Researcher: The target is a Trm112 family protein from Gammaproteobacteria: MDPRLLEILCCPITRRPLQELKSEVLDRVNKAIASGKVRNHGGAEIHESLAGALVTTDGDLVYPVRDGVPVLLEEECIHWAAFND

The starting antibody Fv, with heavy (H:) and light (L:) chains each numbered sequentially, is: VH: QVQLQESGPGLVAPSQSLSITCTVSGFSVRDYKVNWVRQPPGKGLEWLGMIGTDDKTYYNSALKSRLSISKDNSKSQVFLKMNSLHTDDTARYYCARTDYYGMSYWGQGTTVTVSS VL: DIVLTQSPASLSASVGETVTITCRASGNIDWQLAWYQQKQGKSPQLLVYYADILDDGVPSRFSGSGSGTQYSLKINSLQPDDFGSYYCQHLYSSSGTFGGGTKLEIK

Backbone model:
Amino acid sequence: MDPRLLEILCCPITRRPLQELKSEVLDRVNKAIASGKVRNHGGAEIHESLAGALVTTDGDLVYPVRDGVPVLLEEECIHWAAFND
Amino acid sequence: QVQLQESGPGLVAPSQSLSITCTVSGFSVRDYKVNWVRQPPGKGLEWLGMIGTDDKTYYNSALKSRLSISKDNSKSQVFLKMNSLHTDDTARYYCARTDYYGMSYWGQGTTVTVSS
Amino acid sequence: DIVLTQSPASLSASVGETVTITCRASGNIDWQLAWYQQKQGKSPQLLVYYADILDDGVPSRFSGSGSGTQYSLKINSLQPDDFGSYYCQHLYSSSGTFGGGTKLEIK
């Protein structure tokens, strides 16, 4: 993803900066999706693996990237830090 | 570059309060979680607590009644206060920034000795 | 609160040996475990996060493993620079509890 675009993007909920999710962490998220344990903020179960994602700097919220386009919608985010709550 | 630096009193008497300041640069304390960790001489790391980006605080349950963590986003500072000091509180005190995966950035620590 | 029990408390090994340090959690922590190295007189440094992912710049001779309540840090082919203390940590949204530590001495 273009680094200049990342500098201007922010989380639609918290307005925090976003960064690309490290590929090794993305693999961990996709394993969780495959196990059926992941719901987005809108309440839908996530069943498709992610090709990429953005994360808030504190790690709480993860947004999918689909076809190279960030899905910066409140209902689409994953509460990653709360995953074990 | 990301840096954290602790500043504390050095020597404090028992029963008094400890105040330590963590001054950061290269990031906003509004955007990252900041932890406090201590290490008594010759002993292991002990997590004291954390302040989140939403200003909620979390504490080590054994020490919670004596601890207070706060921050000032405009000064780029995080504060630790510990009341009712005992000689067992002698330690090196660290602040550390949590990235979404771990405590990646640490200050060098400041030594606090609790002694009459 | 989760309690982490780290073993051994200390160990000695020769350069070139392989060692394993273990960390047992009092309850399931589902890969929410980090490992830190602390060299004498220095601040801790992150080695491994999410149980088995190496931090950037960490040599590949380090590896983490485990799940549930049982976790390990393995160091292959020990180097003189690996001397120091190692800590596991359960790092989560509201907690950062450390294990008791393992002191690694190089023979």

Modeller: Every structure and outcome here is a computed prediction, not a lab measurement.

Researcher: Suppose L:L91S were present in CDR-L3. Would the antibody be predicted to bind more poorly?

Modeller: No, about as well as before. The leucine has no lasting contact, while serine rests against target F83. That touch brings no clear benefit, and the starting design stays.

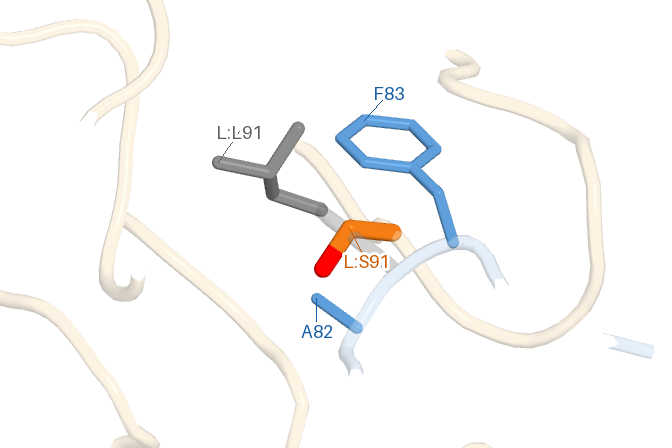
L:L91S near target A82 and F83, with the old side chain gray, the new one orange and target residues blue. These views use one predicted model apiece and draw its polar contacts as dashes; some don't hold up in repeat predictions, and the text doesn't count them.

Researcher: Would H:T98L, in CDR-H3, be a gain or a loss for predicted binding?

Modeller: Neither, so it is not kept. Neither threonine nor leucine engages the target, so the extra hydrophobic bulk seems to have nothing to work with.

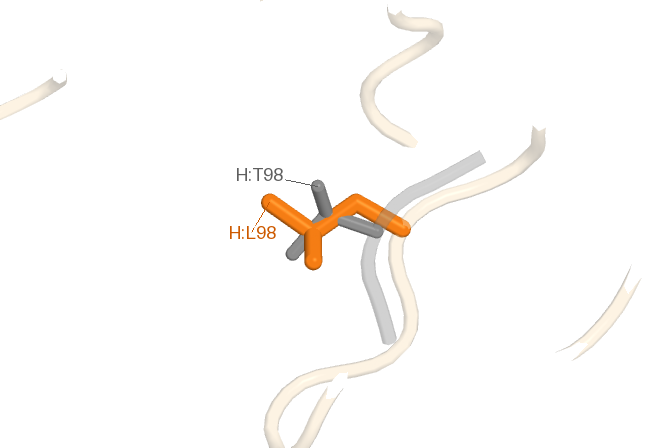
H:T98L, with no target residue close enough to draw.

Researcher: Statement: H:Y101N in CDR-H3 with L:I53V in CDR-L2 would impair predicted recognition. True?

Modeller: Not true; it stays steady, and neither is kept. Asparagine loses the tyrosine's contact with target K22, and valine keeps target E24 but loses V25. H:Y100 also loses contacts. Meanwhile L:Y49 hydrogen-bonds to K22 and L:W31 reaches A32, which may compensate.

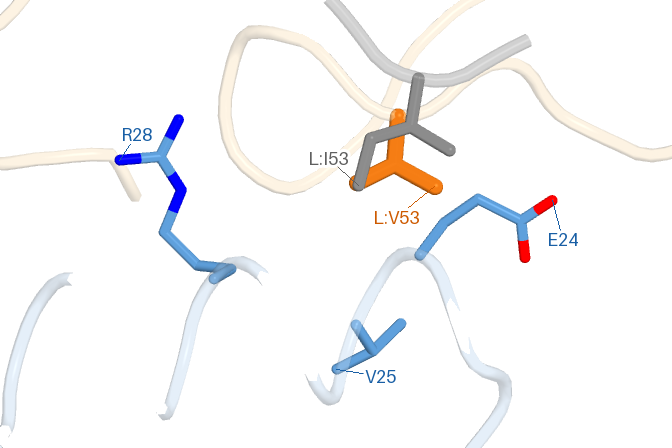
L:I53V near target E24, V25 and R28.

Researcher: What is the impact of L:Y92S, in CDR-L3, on modelled binding strength?

Modeller: It increases, making this the best design so far. The tyrosine only grazes the target's C-terminal residues A81, F83, N84 and D85. Serine makes no lasting contact itself, but its neighbour L:S93 gains a hydrogen bond to D85. Removing a poorly seated ring may let the target's tail settle against the loop.

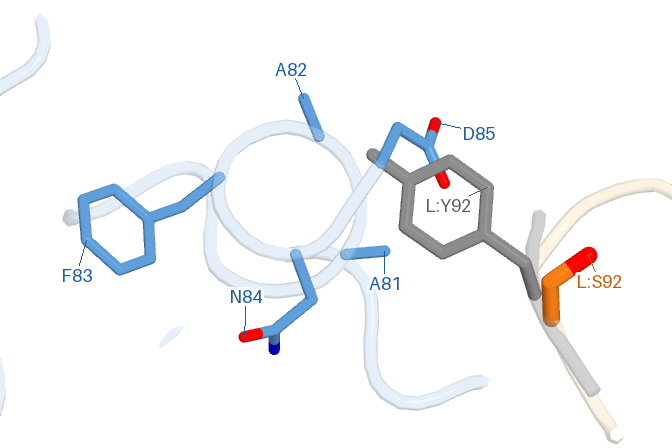
L:Y92S near target A81, A82, F83, N84 and D85.

Researcher: Can you tell me whether L:D30E, in CDR-L1, improves or worsens predicted binding?

Modeller: Neither; it looks neutral and is left out. The aspartate has no regular partner, while the longer glutamate brings a backbone hydrogen bond with target N84. Such a bond may do little more than replace one with water.

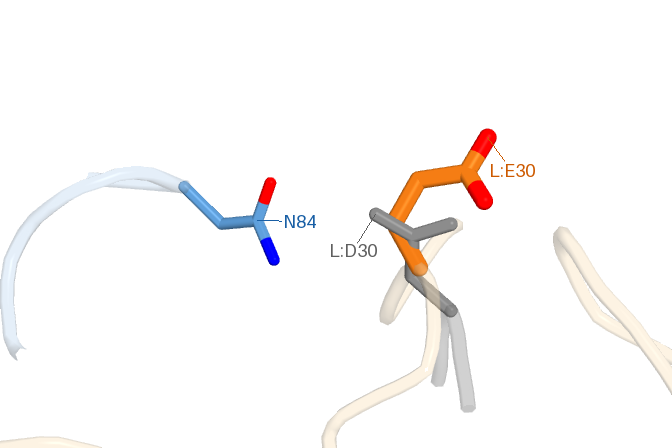
L:D30E near target N84.

Researcher: Suppose H:Y101D came together with L:Q32S, in CDR-L1. Would this mutant be a poorer binder?

Modeller: No, it is predicted to be about as good, and both are set aside. Aspartate loses the tyrosine's hydrogen bond and packing with target K22, and forms no salt bridge despite the opposite charge. Serine hydrogen-bonds to target N84 but lacks the glutamine's packing there. H:Y100 now leans on K22 while losing other contacts. The contacts don't explain why these losses cost so little.

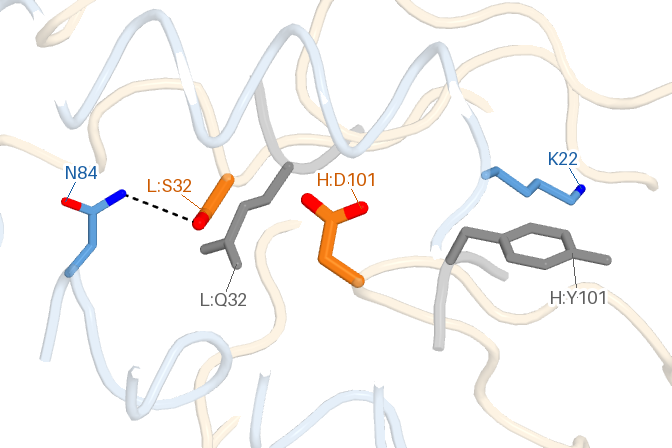
L:Q32S and H:Y101D with target K22 and N84.

Researcher: Would H:D99R, in CDR-H3, be a gain or a loss?

Modeller: A large predicted loss, so the aspartate stays. It only brushes target T57, and arginine only brushes Q19 and T57. However, H:Y100 loses Q19, and H:Y101 trades K22 for A81. A long, positive side chain near target K22 may unsettle the loop, which would make this position important despite its faint contact.

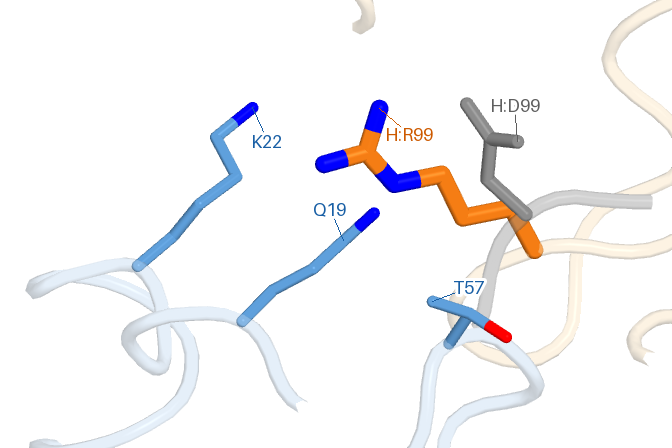
H:D99R near target Q19, K22 and T57.

Researcher: Statement: H:D31N, in CDR-H1, would impair recognition. True?

Modeller: Not true; predicted recognition holds steady, and the mutation is not adopted here. Both residues lie against target P17 and make a backbone hydrogen bond with T57. Neither interaction needs a charge, which probably explains why the similarly shaped amide serves equally well.

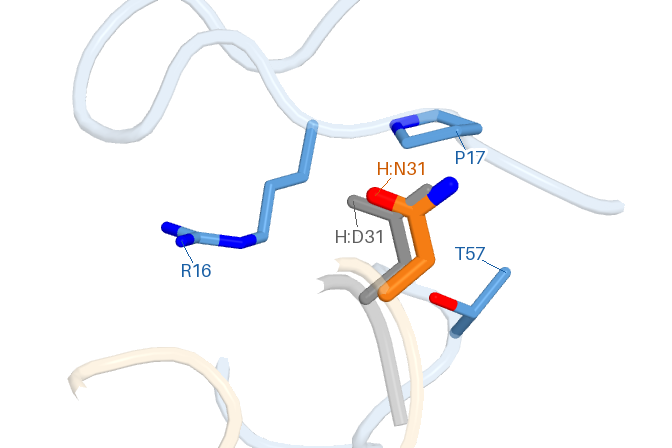
H:D31N near target R16, P17 and T57.

Researcher: How does L:Q32D affect modelled binding strength?

Modeller: It increases, and this mutant, which retains L:Y92S, becomes the best design so far. Glutamine sits against target N84 and hydrogen-bonds to its backbone. Aspartate also packs and hydrogen-bonds with N84, while L:D30 gains contact with N84 and L:W31 with F83. The shorter side chain may draw CDR-L1 closer to the tail. Shortness alone may not suffice, since serine lacked that packing, though it came with another mutation.

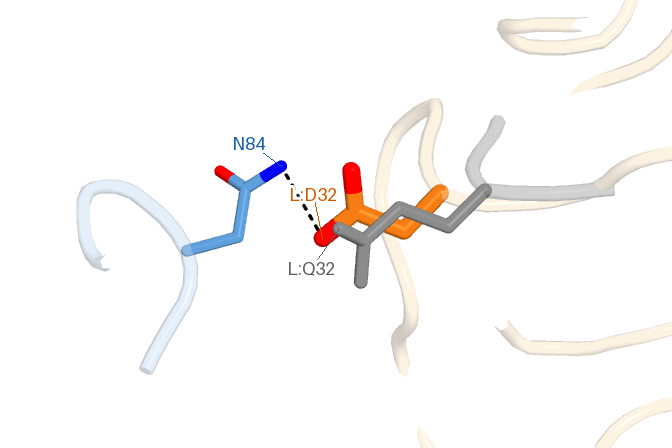
L:Q32D near target N84.

Researcher: Does L:Y50M, in CDR-L2, improve or worsen binding?

Modeller: It worsens predicted binding, so the tyrosine stays. Methionine preserves the contact with helical target residue V25 and the backbone hydrogen bond with R28. It touches target W80 but loses the tyrosine's hydrogen bond to it. L:W31 and L:D32 also lose packing with N84, and H:Y100 with G59. The tyrosine may help hold the target's C-terminal region in place.

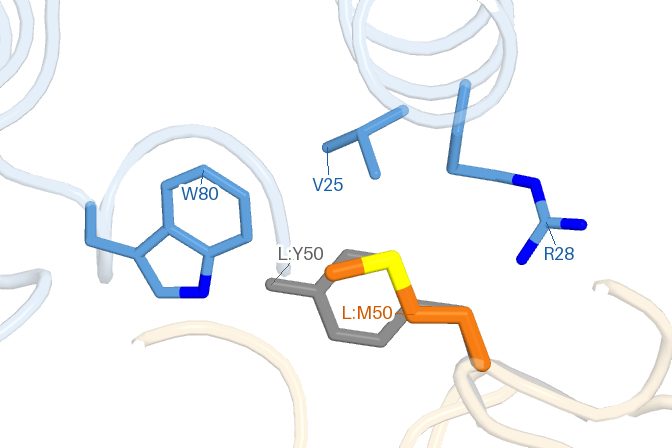
L:Y50M near target V25, R28 and W80.

Researcher: Suppose H:D31N were combined with H:T53S, in CDR-H2. Would that make a poorer binder?

Modeller: No, a better one by prediction, and both join the best design so far. Serine retains the threonine's hydrogen bonds and packing with target loop residues R16 and D58. H:N31 keeps P17 and T57 and adds a backbone-to-backbone hydrogen bond with D58. Dropping threonine's methyl group may allow a closer fit. H:D31N alone was neutral in an earlier design, but H:T53S is not seen alone, so the credit goes to the pair.

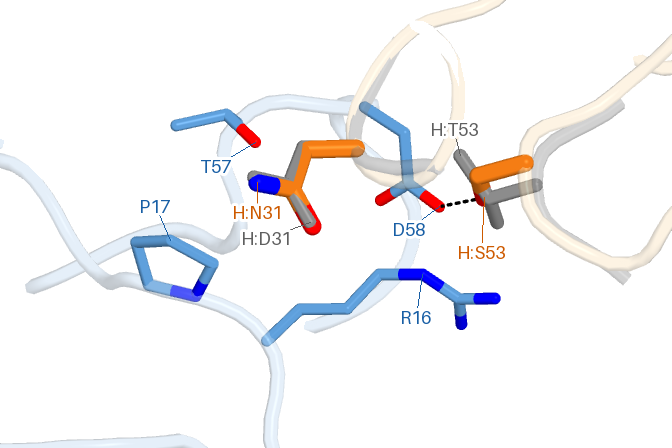
H:T53S and H:D31N with target R16, P17, T57 and D58.

Researcher: Would L:S93D, in CDR-L3, be a gain or a loss?

Modeller: A predicted loss, and it is dropped. Serine hydrogen-bonds to target D85. Aspartate gives that up and puts a negative charge near target D60, while L:W31 loses N84. This acidic patch seems to suit a neutral hydrogen-bond donor and repel another carboxylate.

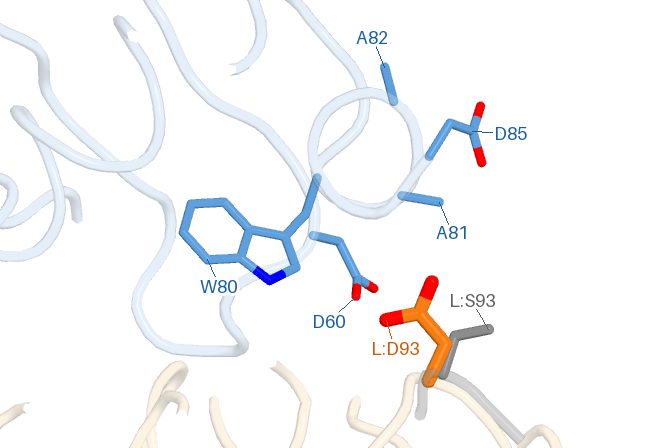
L:S93D near target D60, W80, A81, A82 and D85.

Researcher: Statement: L:D56W, in CDR-L2, would impair recognition. True?

Modeller: True, predicted recognition is impaired, so the aspartate remains. It forms a salt bridge with target K22, whereas tryptophan finds no lasting partner. Charge pairing appears more useful here than a large aromatic surface.

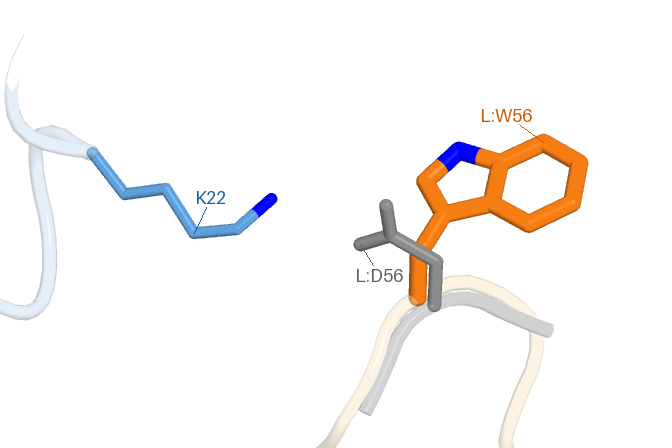
L:D56W near target K22.

Researcher: What is the impact of L:Y50L on modelled binding strength?

Modeller: It decreases, and the mutant is discarded. Like methionine, leucine keeps target V25 and the backbone hydrogen bond with R28, and touches W80 without hydrogen-bonding to it. L:W31 and L:D32 again lose packing with N84, and H:N31 loses its bond to D58. L:I53 gains V25, but hydrophobic contact apparently cannot replace the tyrosine's ring and hydroxyl.

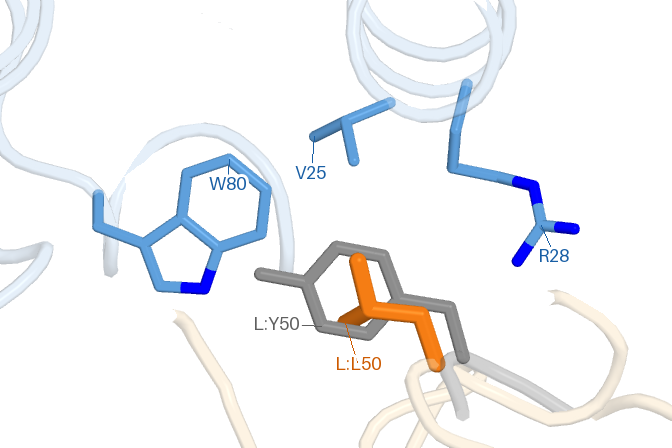
L:Y50L near target V25, R28 and W80.

Researcher: Can you tell me whether L:Y50I with L:S93P improves or worsens binding?

Modeller: It greatly worsens predicted binding, and neither is kept. Isoleucine touches target V25, R28 and W80 but loses the tyrosine's hydrogen bonds with R28 and W80. Proline, lacking a hydroxyl, loses the serine's bond to D85. L:I53 gains V25, but H:K33 loses packing with D58, H:Y100 with Q19 and L:D30 with N84. Either mutation could contribute, and their shares cannot be separated.

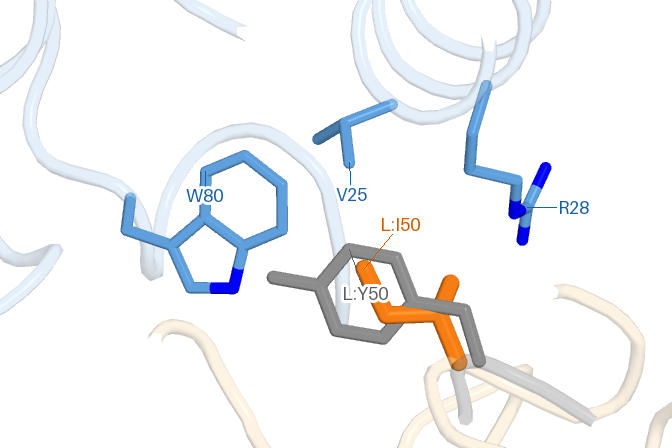
L:Y50I near target V25, R28 and W80.

Researcher: Which design is best overall?

Modeller: The one carrying L:Y92S, L:Q32D, H:D31N and H:T53S. It is predicted to bind far better than the starting design, with a confidently modelled interface: VH: QVQLQESGPGLVAPSQSLSITCTVSGFSVRNYKVNWVRQPPGKGLEWLGMIGSDDKTYYNSALKSRLSISKDNSKSQVFLKMNSLHTDDTARYYCARTDYYGMSYWGQGTTVTVSS VL: DIVLTQSPASLSASVGETVTITCRASGNIDWDLAWYQQKQGKSPQLLVYYADILDDGVPSRFSGSGSGTQYSLKINSLQPDDFGSYYCQHLSSSSGTFGGGTKLEIK

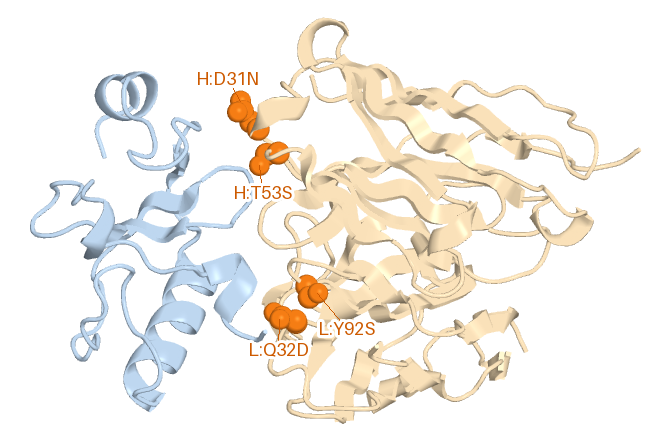
The final complex, with the target pale blue, the binder pale orange and side chains that differ from the start as orange spheres.

Researcher: What does this target want from a binder?

Modeller: The predictions favor aromatic side chains against its helices and compact polar ones against its loops and tail. H:Y100 spans target Q19, L21, V25, V55 and G59, and L:W31 covers R28, W80, F83 and N84, though neither was varied. L:Y50 does best as tyrosine, hydrogen-bonded to W80.

At the tail, they favor L:D32 against N84 and a small L:S92 beside L:S93, which bonds to D85. At the loops around R16 and D58, they favor H:N31 and H:S53 together. L:D56 should stay acidic to pair with K22. Salt bridges also link L:D52 to R28 and H:K33 to D60, although their importance is untested.

The predictions argue against arginine at H:99, aliphatic replacements for L:Y50, a negative charge at L:93 and tryptophan at L:56. An added contact, as with L:L91S or L:D30E, is not enough by itself: the mutants predicted to improve all shorten a side chain while new contacts form nearby.